# Mutating a helical minibinder against ribosome-binding factor A

A phenylalanine in a loop of ribosome-binding factor A from Treponema pallidum is the landmark of this site, and both helices of a 72-residue minibinder lean against it. Every structure and outcome here reflects how a prediction model sees the interface, and none comes from an experiment.

Target sequence: MKQVSQLRVRKLGEHIRAEIAQLIMLGKIKDPRVSPFLSVNWVDVSGGMVCARVYVSSFMGKYKTKQGVQGLESAAGFIRSVLAKKLRLRQCPRLSFVYDESVRDGFSLSRKIDRLESGGVQTEHA

Starting binder: VSPATIDLVHAIFQAIFIILILLVYKEAKERGEDDEEEVEERIDRIEKRLAKIMRTFLEILIKLEEEEDDDQ

Predicted complex (target, then binder):
């Protein structure tokens, strides 16, 4: 019972992430502070599905991303109603939007993701 | 439209936007214009134009998938 409930919560979070990302990209959110280049990194749904924390980032810098977060919070009611319809939720969680500081601005070309393995890991095998 | 397609389109247009930002900074350097306000305005215009293109492209993709439902 415990494992199934957590799986359903994670699946809900993934669905919420994708739907919000689509709304942002399509310009369905009518707030000028919401840039279509905002990224929704992940959604953390509380265990009771009462609240969902939406982590938002962008490569455009902290200031512009925070403006986007404020715009998303202003449109939270609209976003919630869309989610409830598309995901067929009888009780859609409340949406809380937060700036995700763990994502680097403009990370695509100038950033190299190196997996630095410690010398204690076997590196001589293929 | 699958979530993977949405993420792919977003990543492509973000990469394009980053390249355009770099070009704006290069152009400002070549002209000797270091006015931060002017550069920010250029970037803002590019963002708005690119966002319209991205939105239109995604809408076309969604319509194409809907038309495949009528392919019988």

That phenylalanine is the target's F37, flanked by S35, P36, L38 and the strand residue S39. A target helix adds R17, A18, Q22, M25 and L26, while F59 and K64 extend the site. The binder's first helix presents residues including H10, Q14 and F17, and its second presents E47, A51, M54 and their neighbours.

Each mutant is built from and compared with the reference, meaning the best design so far. Mutated positions always belong to the binder.

## H to S at position 10, Q to M at position 14, A to K at position 51

Predicted binding is sharply reduced. In the reference, H10 touches the target's M25, F37 and S39 and hydrogen bonds to the backbone of P36 and L38. Q14 bonds to target S39, and A51 rests on target P36. The mutant cannot be placed reliably. Serine is probably too short to replace histidine, but any of the three mutations could contribute.

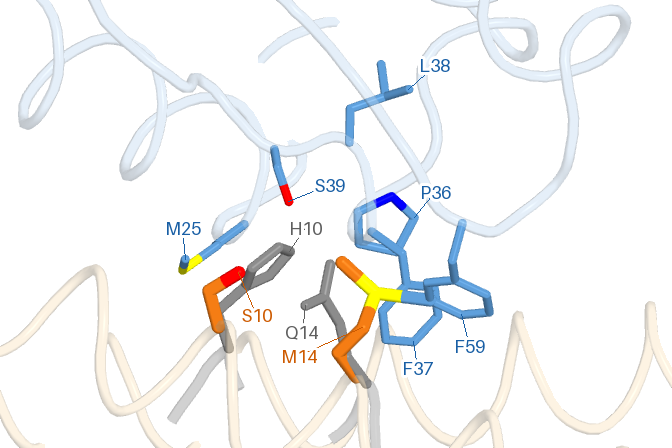
H to S at position 10 and Q to M at position 14, with old side chains gray, new ones orange and target residues, including F37 and S39, blue. Dashes in these pictures mark polar contacts in a single prediction; the text follows the consensus of the predictions, so the two can differ.

## D to W at position 44

This leaves predicted binding essentially unchanged, and the reference stays. D44, in the second helix, forms a salt bridge with target K64, whereas tryptophan finds no lasting partner. The bridge therefore looks dispensable. Binder H10 also loses its bond to target P36 and its contact with F37, without evident cost.

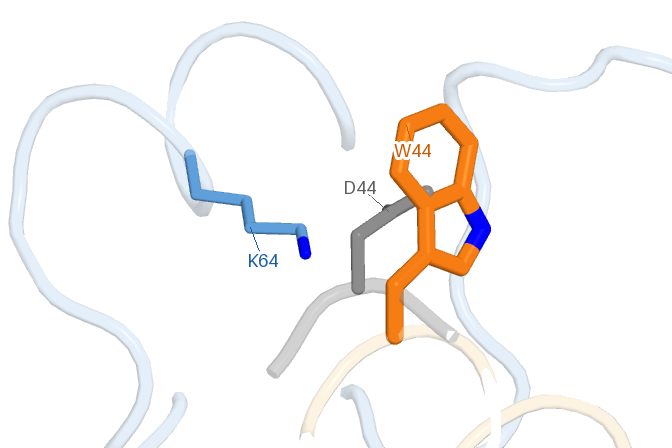
D to W at position 44, beside target K64.

## H to Y at position 10, A to Y at position 51, I to V at position 62

Together these greatly reduce predicted binding. The original residues meet the target's F37 loop and, for I62, its L26, but the mutant has no dependable docking arrangement. Tyrosine may be unable to reproduce histidine's hydrogen bond geometry, although its effect cannot be separated from the others.

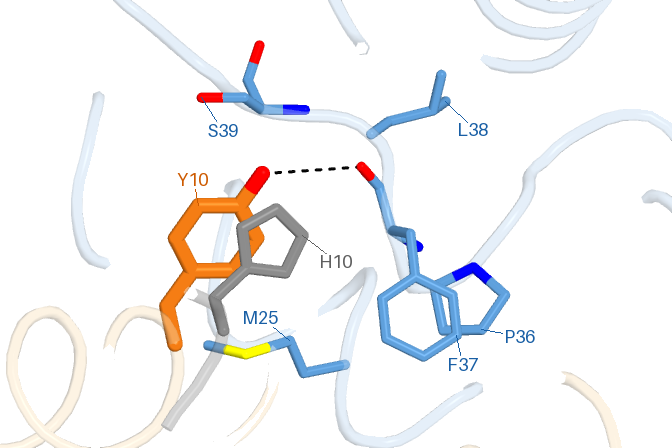
H to Y at position 10, with target M25 and P36 through S39.

## P to D at position 3, H to D at position 10, F to N at position 17

Predicted binding is reduced, and the binder's placement becomes uncertain. Besides H10, the first helix gives up P3, which lies against target A18, and F17, which meets target F37 and F59. Small polar groups are plausibly poor partners for these nonpolar surfaces, and aspartate is costly to bury.

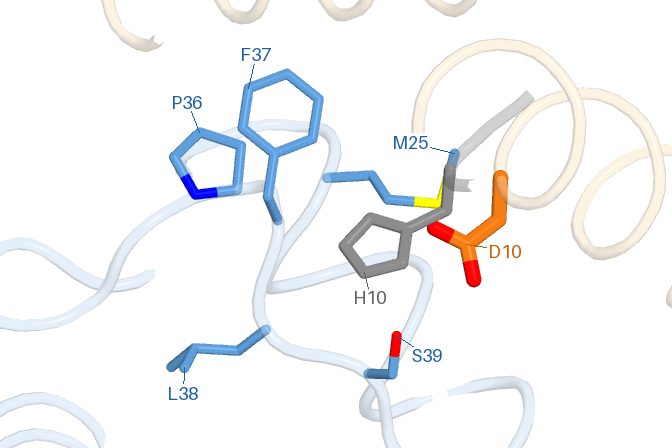
H to D at position 10, near target M25, F37 and S39.

## L to K at position 22, E to Q at position 40, I to T at position 60

Predicted binding improves, and this mutant becomes the reference. None of these positions holds a steady target contact before or after, though binder A51 now also reaches target F37. Replacing two hydrophobic side chains with polar ones may suit the helices' surfaces, but the contacts explain little.

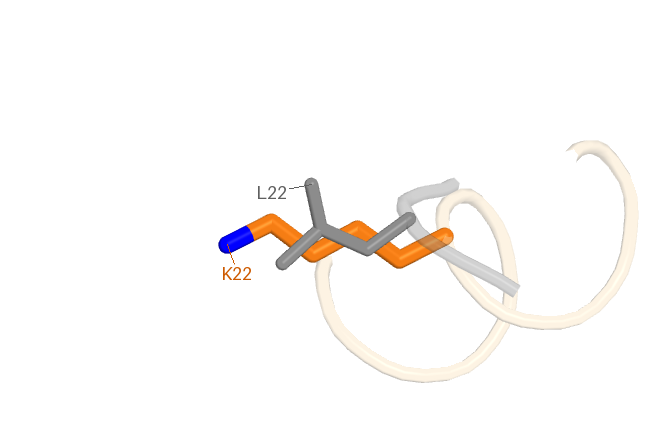
L to K at position 22, with no target residue close enough to draw.

## E to R at position 41

The swap improves predicted binding and is carried forward. Neither glutamate nor arginine at this second-helix position engages the target consistently. The gain belongs to this one mutation, yet no contact accounts for it. Reversing a charge in an acidic stretch might ease repulsion within the binder.

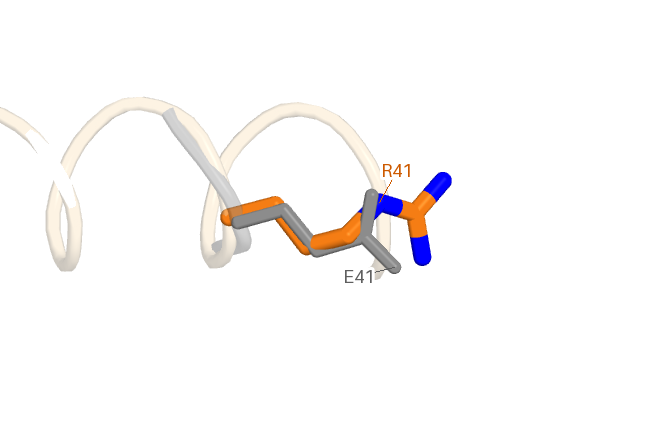
E to R at position 41, with no target residue in drawing range.

## V to L at position 9, A to M at position 51

With this pair, predicted binding is reduced. Leucine keeps valine's contact with target M25, while methionine keeps target P36 but loses F37. Binder Q14 loses its hydrogen bonds to target F37 and S39, and binder M54 leaves P36. New contacts, including some with target L109, suggest a shifted binder that fits the central loop less well.

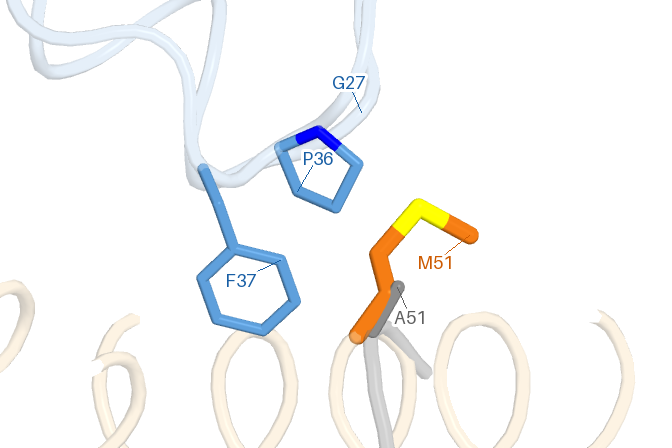
A to M at position 51, beside target G27, P36 and F37.

## H to L at position 10, R to F at position 55

A large reduction in predicted binding follows. The reference has H10 on the target loop and R55 against target L26, while the mutant yields no trustworthy arrangement. Leucine's side chain cannot hydrogen bond, which is one possible cause, though the phenylalanine may share responsibility.

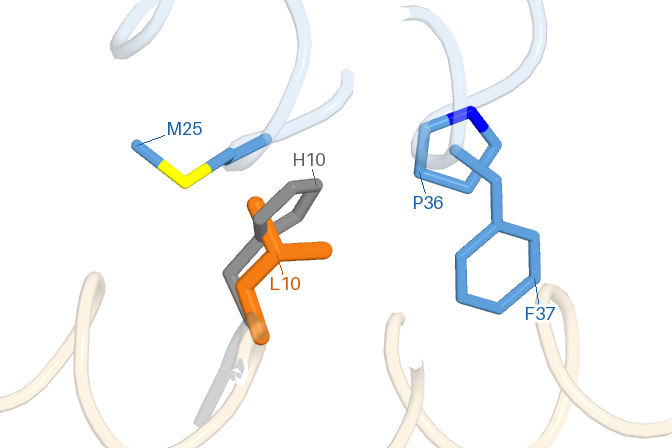
H to L at position 10, with the old binder overlaid on the new pose near target M25, P36 and F37.

## I to S at position 6, E to G at position 47, R to W at position 55

Predicted binding is slightly reduced. Serine only grazes target Q22, where isoleucine sat snugly. Glycine gives up E47's hydrogen bond to target S35, its salt bridge with K64 and most of its contact with F37. Tryptophan keeps target L26 and adds G27 and P36, so its broad ring may offset some losses.

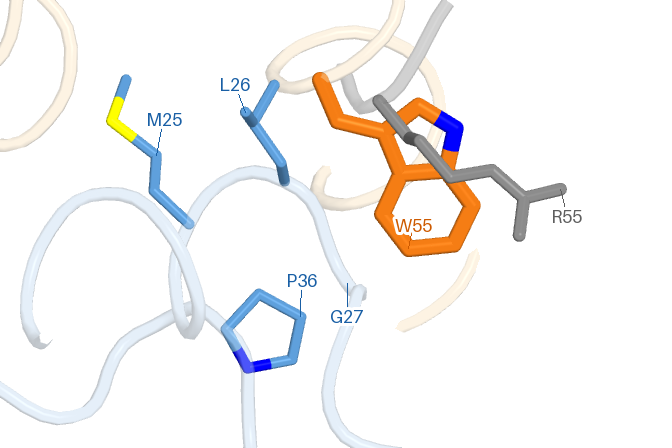
R to W at position 55, with target M25, L26, G27 and P36.

## V to Y at position 9, E to F at position 47, I to Q at position 62

Here predicted binding is strongly reduced, with no reliable pose to inspect. Beforehand, V9 touches target M25, E47 pairs with target S35 and K64, and I62 only skims the target. The new aromatic rings may crowd the interface, and phenylalanine cannot satisfy glutamate's polar partners.

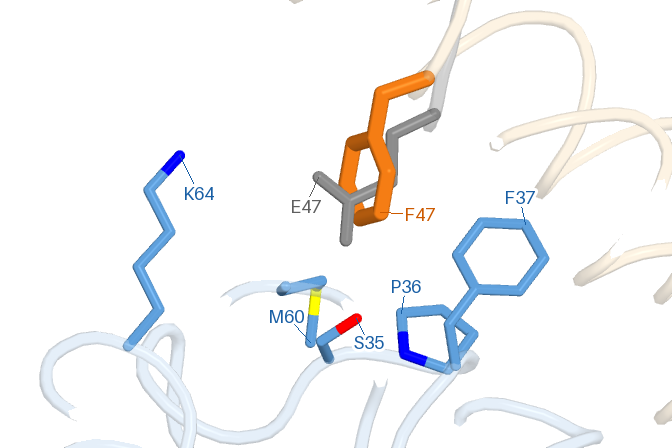
E to F at position 47, among target residues including S35, F37 and K64.

## E to D at position 65

Predicted binding stays about the same, so the mutation is dropped. Neither acid, late in the second helix, makes a lasting target contact, and the charge is preserved. Binder I6 picks up target M25 without noticeable benefit.

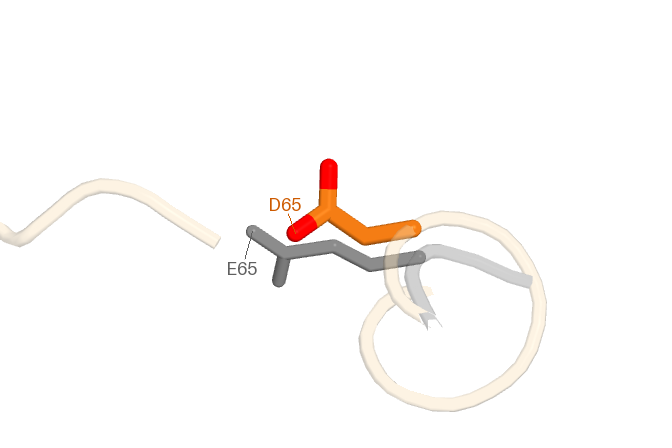
E to D at position 65, with no target residue near enough to show.

## A to F at position 51

There is no appreciable change in predicted binding, and alanine stays. Alanine touches target P36 and F37, whereas phenylalanine reaches L26, G27 and P36. Among other shifts, binder Q14 loses its bond to the target F37 backbone and binder M54 leaves P36. A large ring evidently fits here, with gains and losses perhaps cancelling.

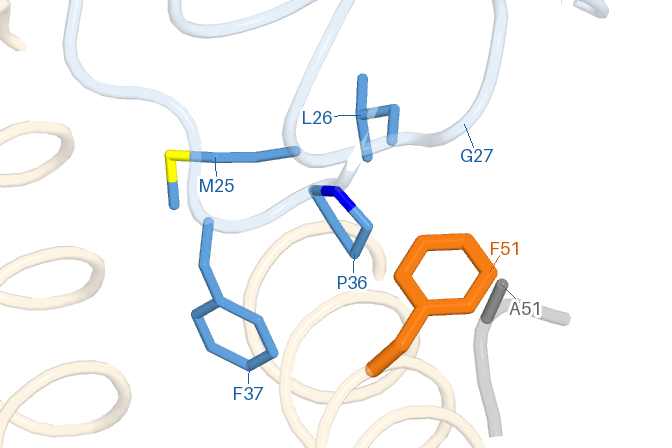
A to F at position 51, near target L26, G27, P36 and F37.

## V to P at position 1, K to R at position 26

Predicted binding is improved, and both mutations enter the reference. Neither the terminal position 1 nor position 26 in the first helix steadily touches the target in either form. Binder I6 gains target M25 while binder E59 loses target L26, an exchange that does not clearly explain the result.

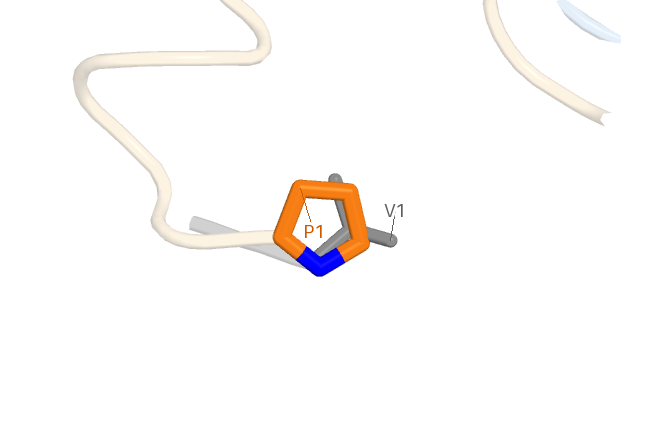
V to P at position 1, with no target residue close enough to appear.

## H to F at position 10, Q to S at position 14, K to L at position 22

This combination reduces predicted binding. Phenylalanine nestles against target M25, F37, L38 and S39 but lacks histidine's backbone hydrogen bonds. Serine loses Q14's bonds to target F37 and S39. Packing alone may be a poor substitute for this polar network, although position 22, still without a target contact, also reverses part of an earlier improvement.

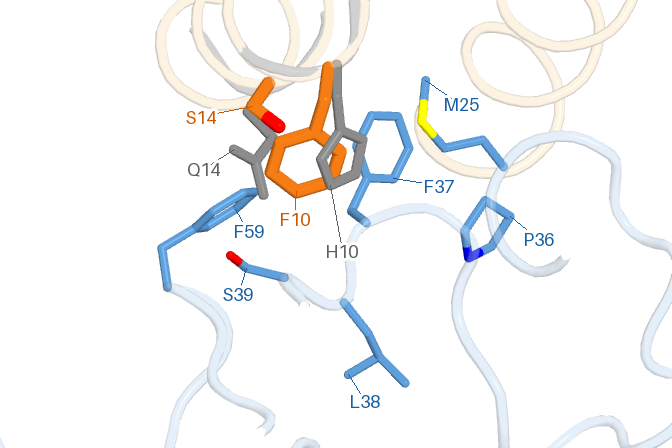
H to F at position 10 and Q to S at position 14, near target F37, L38, S39 and F59.

## I to V at position 46

Predicted binding is effectively unchanged, and the reference stands. Neither side chain has a regular target partner, so trimming one carbon from this second-helix residue seems to matter little. Binder Q14 gains some packing against target F37.

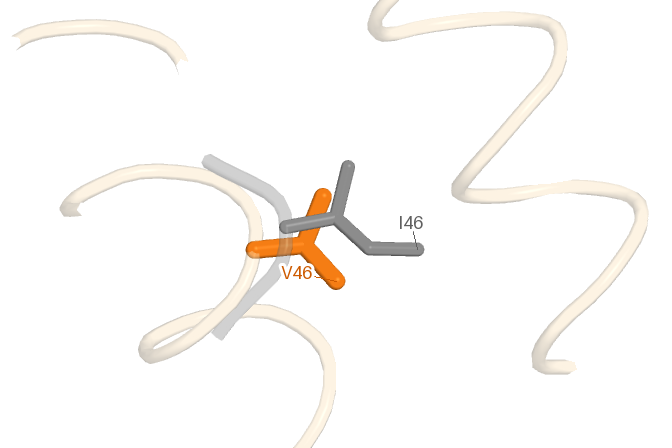
I to V at position 46, with no target residue within drawing distance.

## P to A at position 3, Q to T at position 14, E to K at position 30

The three leave predicted binding about level, and none is kept. Alanine only brushes target A18, where proline rested, and position 30 stays out of contact. Threonine retains target F59 but loses glutamine's hydrogen bonds to F37 and S39. Those bonds may be expendable while H10 remains, unless another mutation compensates.

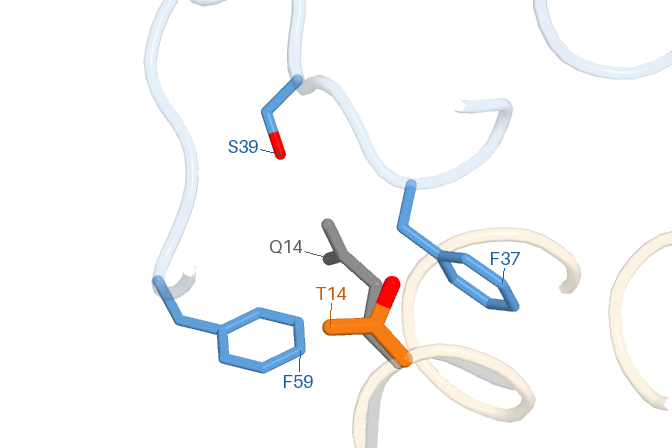
Q to T at position 14, beside target F37, S39 and F59.

## I to V at position 6, R to K at position 26, M to R at position 54

Predicted binding holds roughly steady, so the reference is retained. Valine keeps target Q22 but loses M25, and lysine comes just within reach of target E117. Arginine preserves methionine's packing on target M25 and F37, probably through its long carbon chain. It also hydrogen bonds to the target P36 backbone, perhaps replacing the bond that binder H10 loses there.

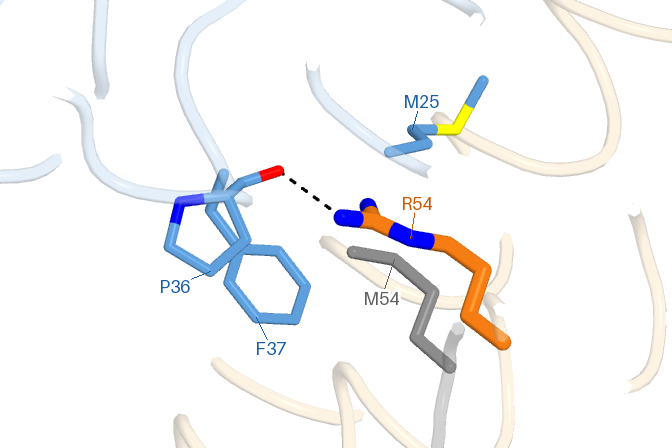
M to R at position 54, with target M25, P36 and F37.

## The best design and what this target wants

Final binder: PSPATIDLVHAIFQAIFIILIKLVYREAKERGEDDEEEVQRRIDRIEKRLAKIMRTFLETLIKLEEEEDDDQ

Its predicted binding is greatly improved over the start, and its interface is modelled with confidence. It carries V to P at position 1, L to K at position 22, K to R at position 26, E to Q at position 40, E to R at position 41 and I to T at position 60. None steadily touches the target, and only the mutation at position 41 is tested alone.

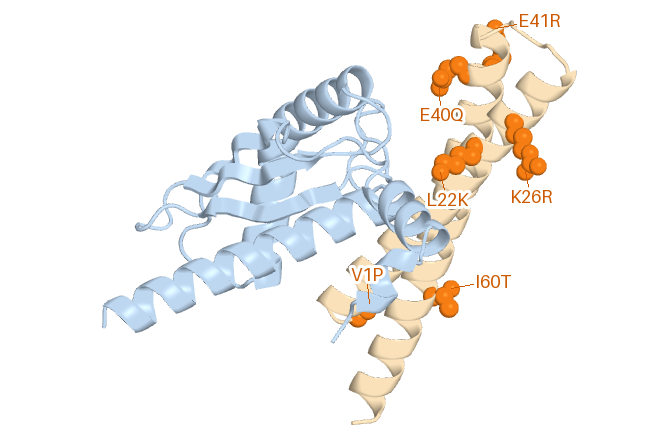
The final complex, with the target pale blue, the binder pale orange and side chains that differ from the start as orange spheres.

The predictions favor preserving the face that surrounds target F37 and tuning the positions outside it. Histidine suits binder position 10, where it combines packing with backbone hydrogen bonds. Every mutant replacing it has reduced predicted binding, though each carries other mutations too. Binder Q14 and E47 add polar contacts around the same loop, and D7 pairs with target R17.

Around these, the favored design is largely hydrophobic. Binder F17 and I18 cover target F59, binder L50, A51 and M54 meet the F37 loop, and binder I6, V9, L58 and I62 line the target's M25 and L26 patch. Positions 44 and 51 each accept an aromatic residue without predicted gain, and position 54 appears to tolerate a long, charged side chain.

The predictions argue against replacing H10, against placing aromatic rings at positions 9 and 47 together, and against trading the hydrogen bonds to the target's central loop for hydrophobic contact alone.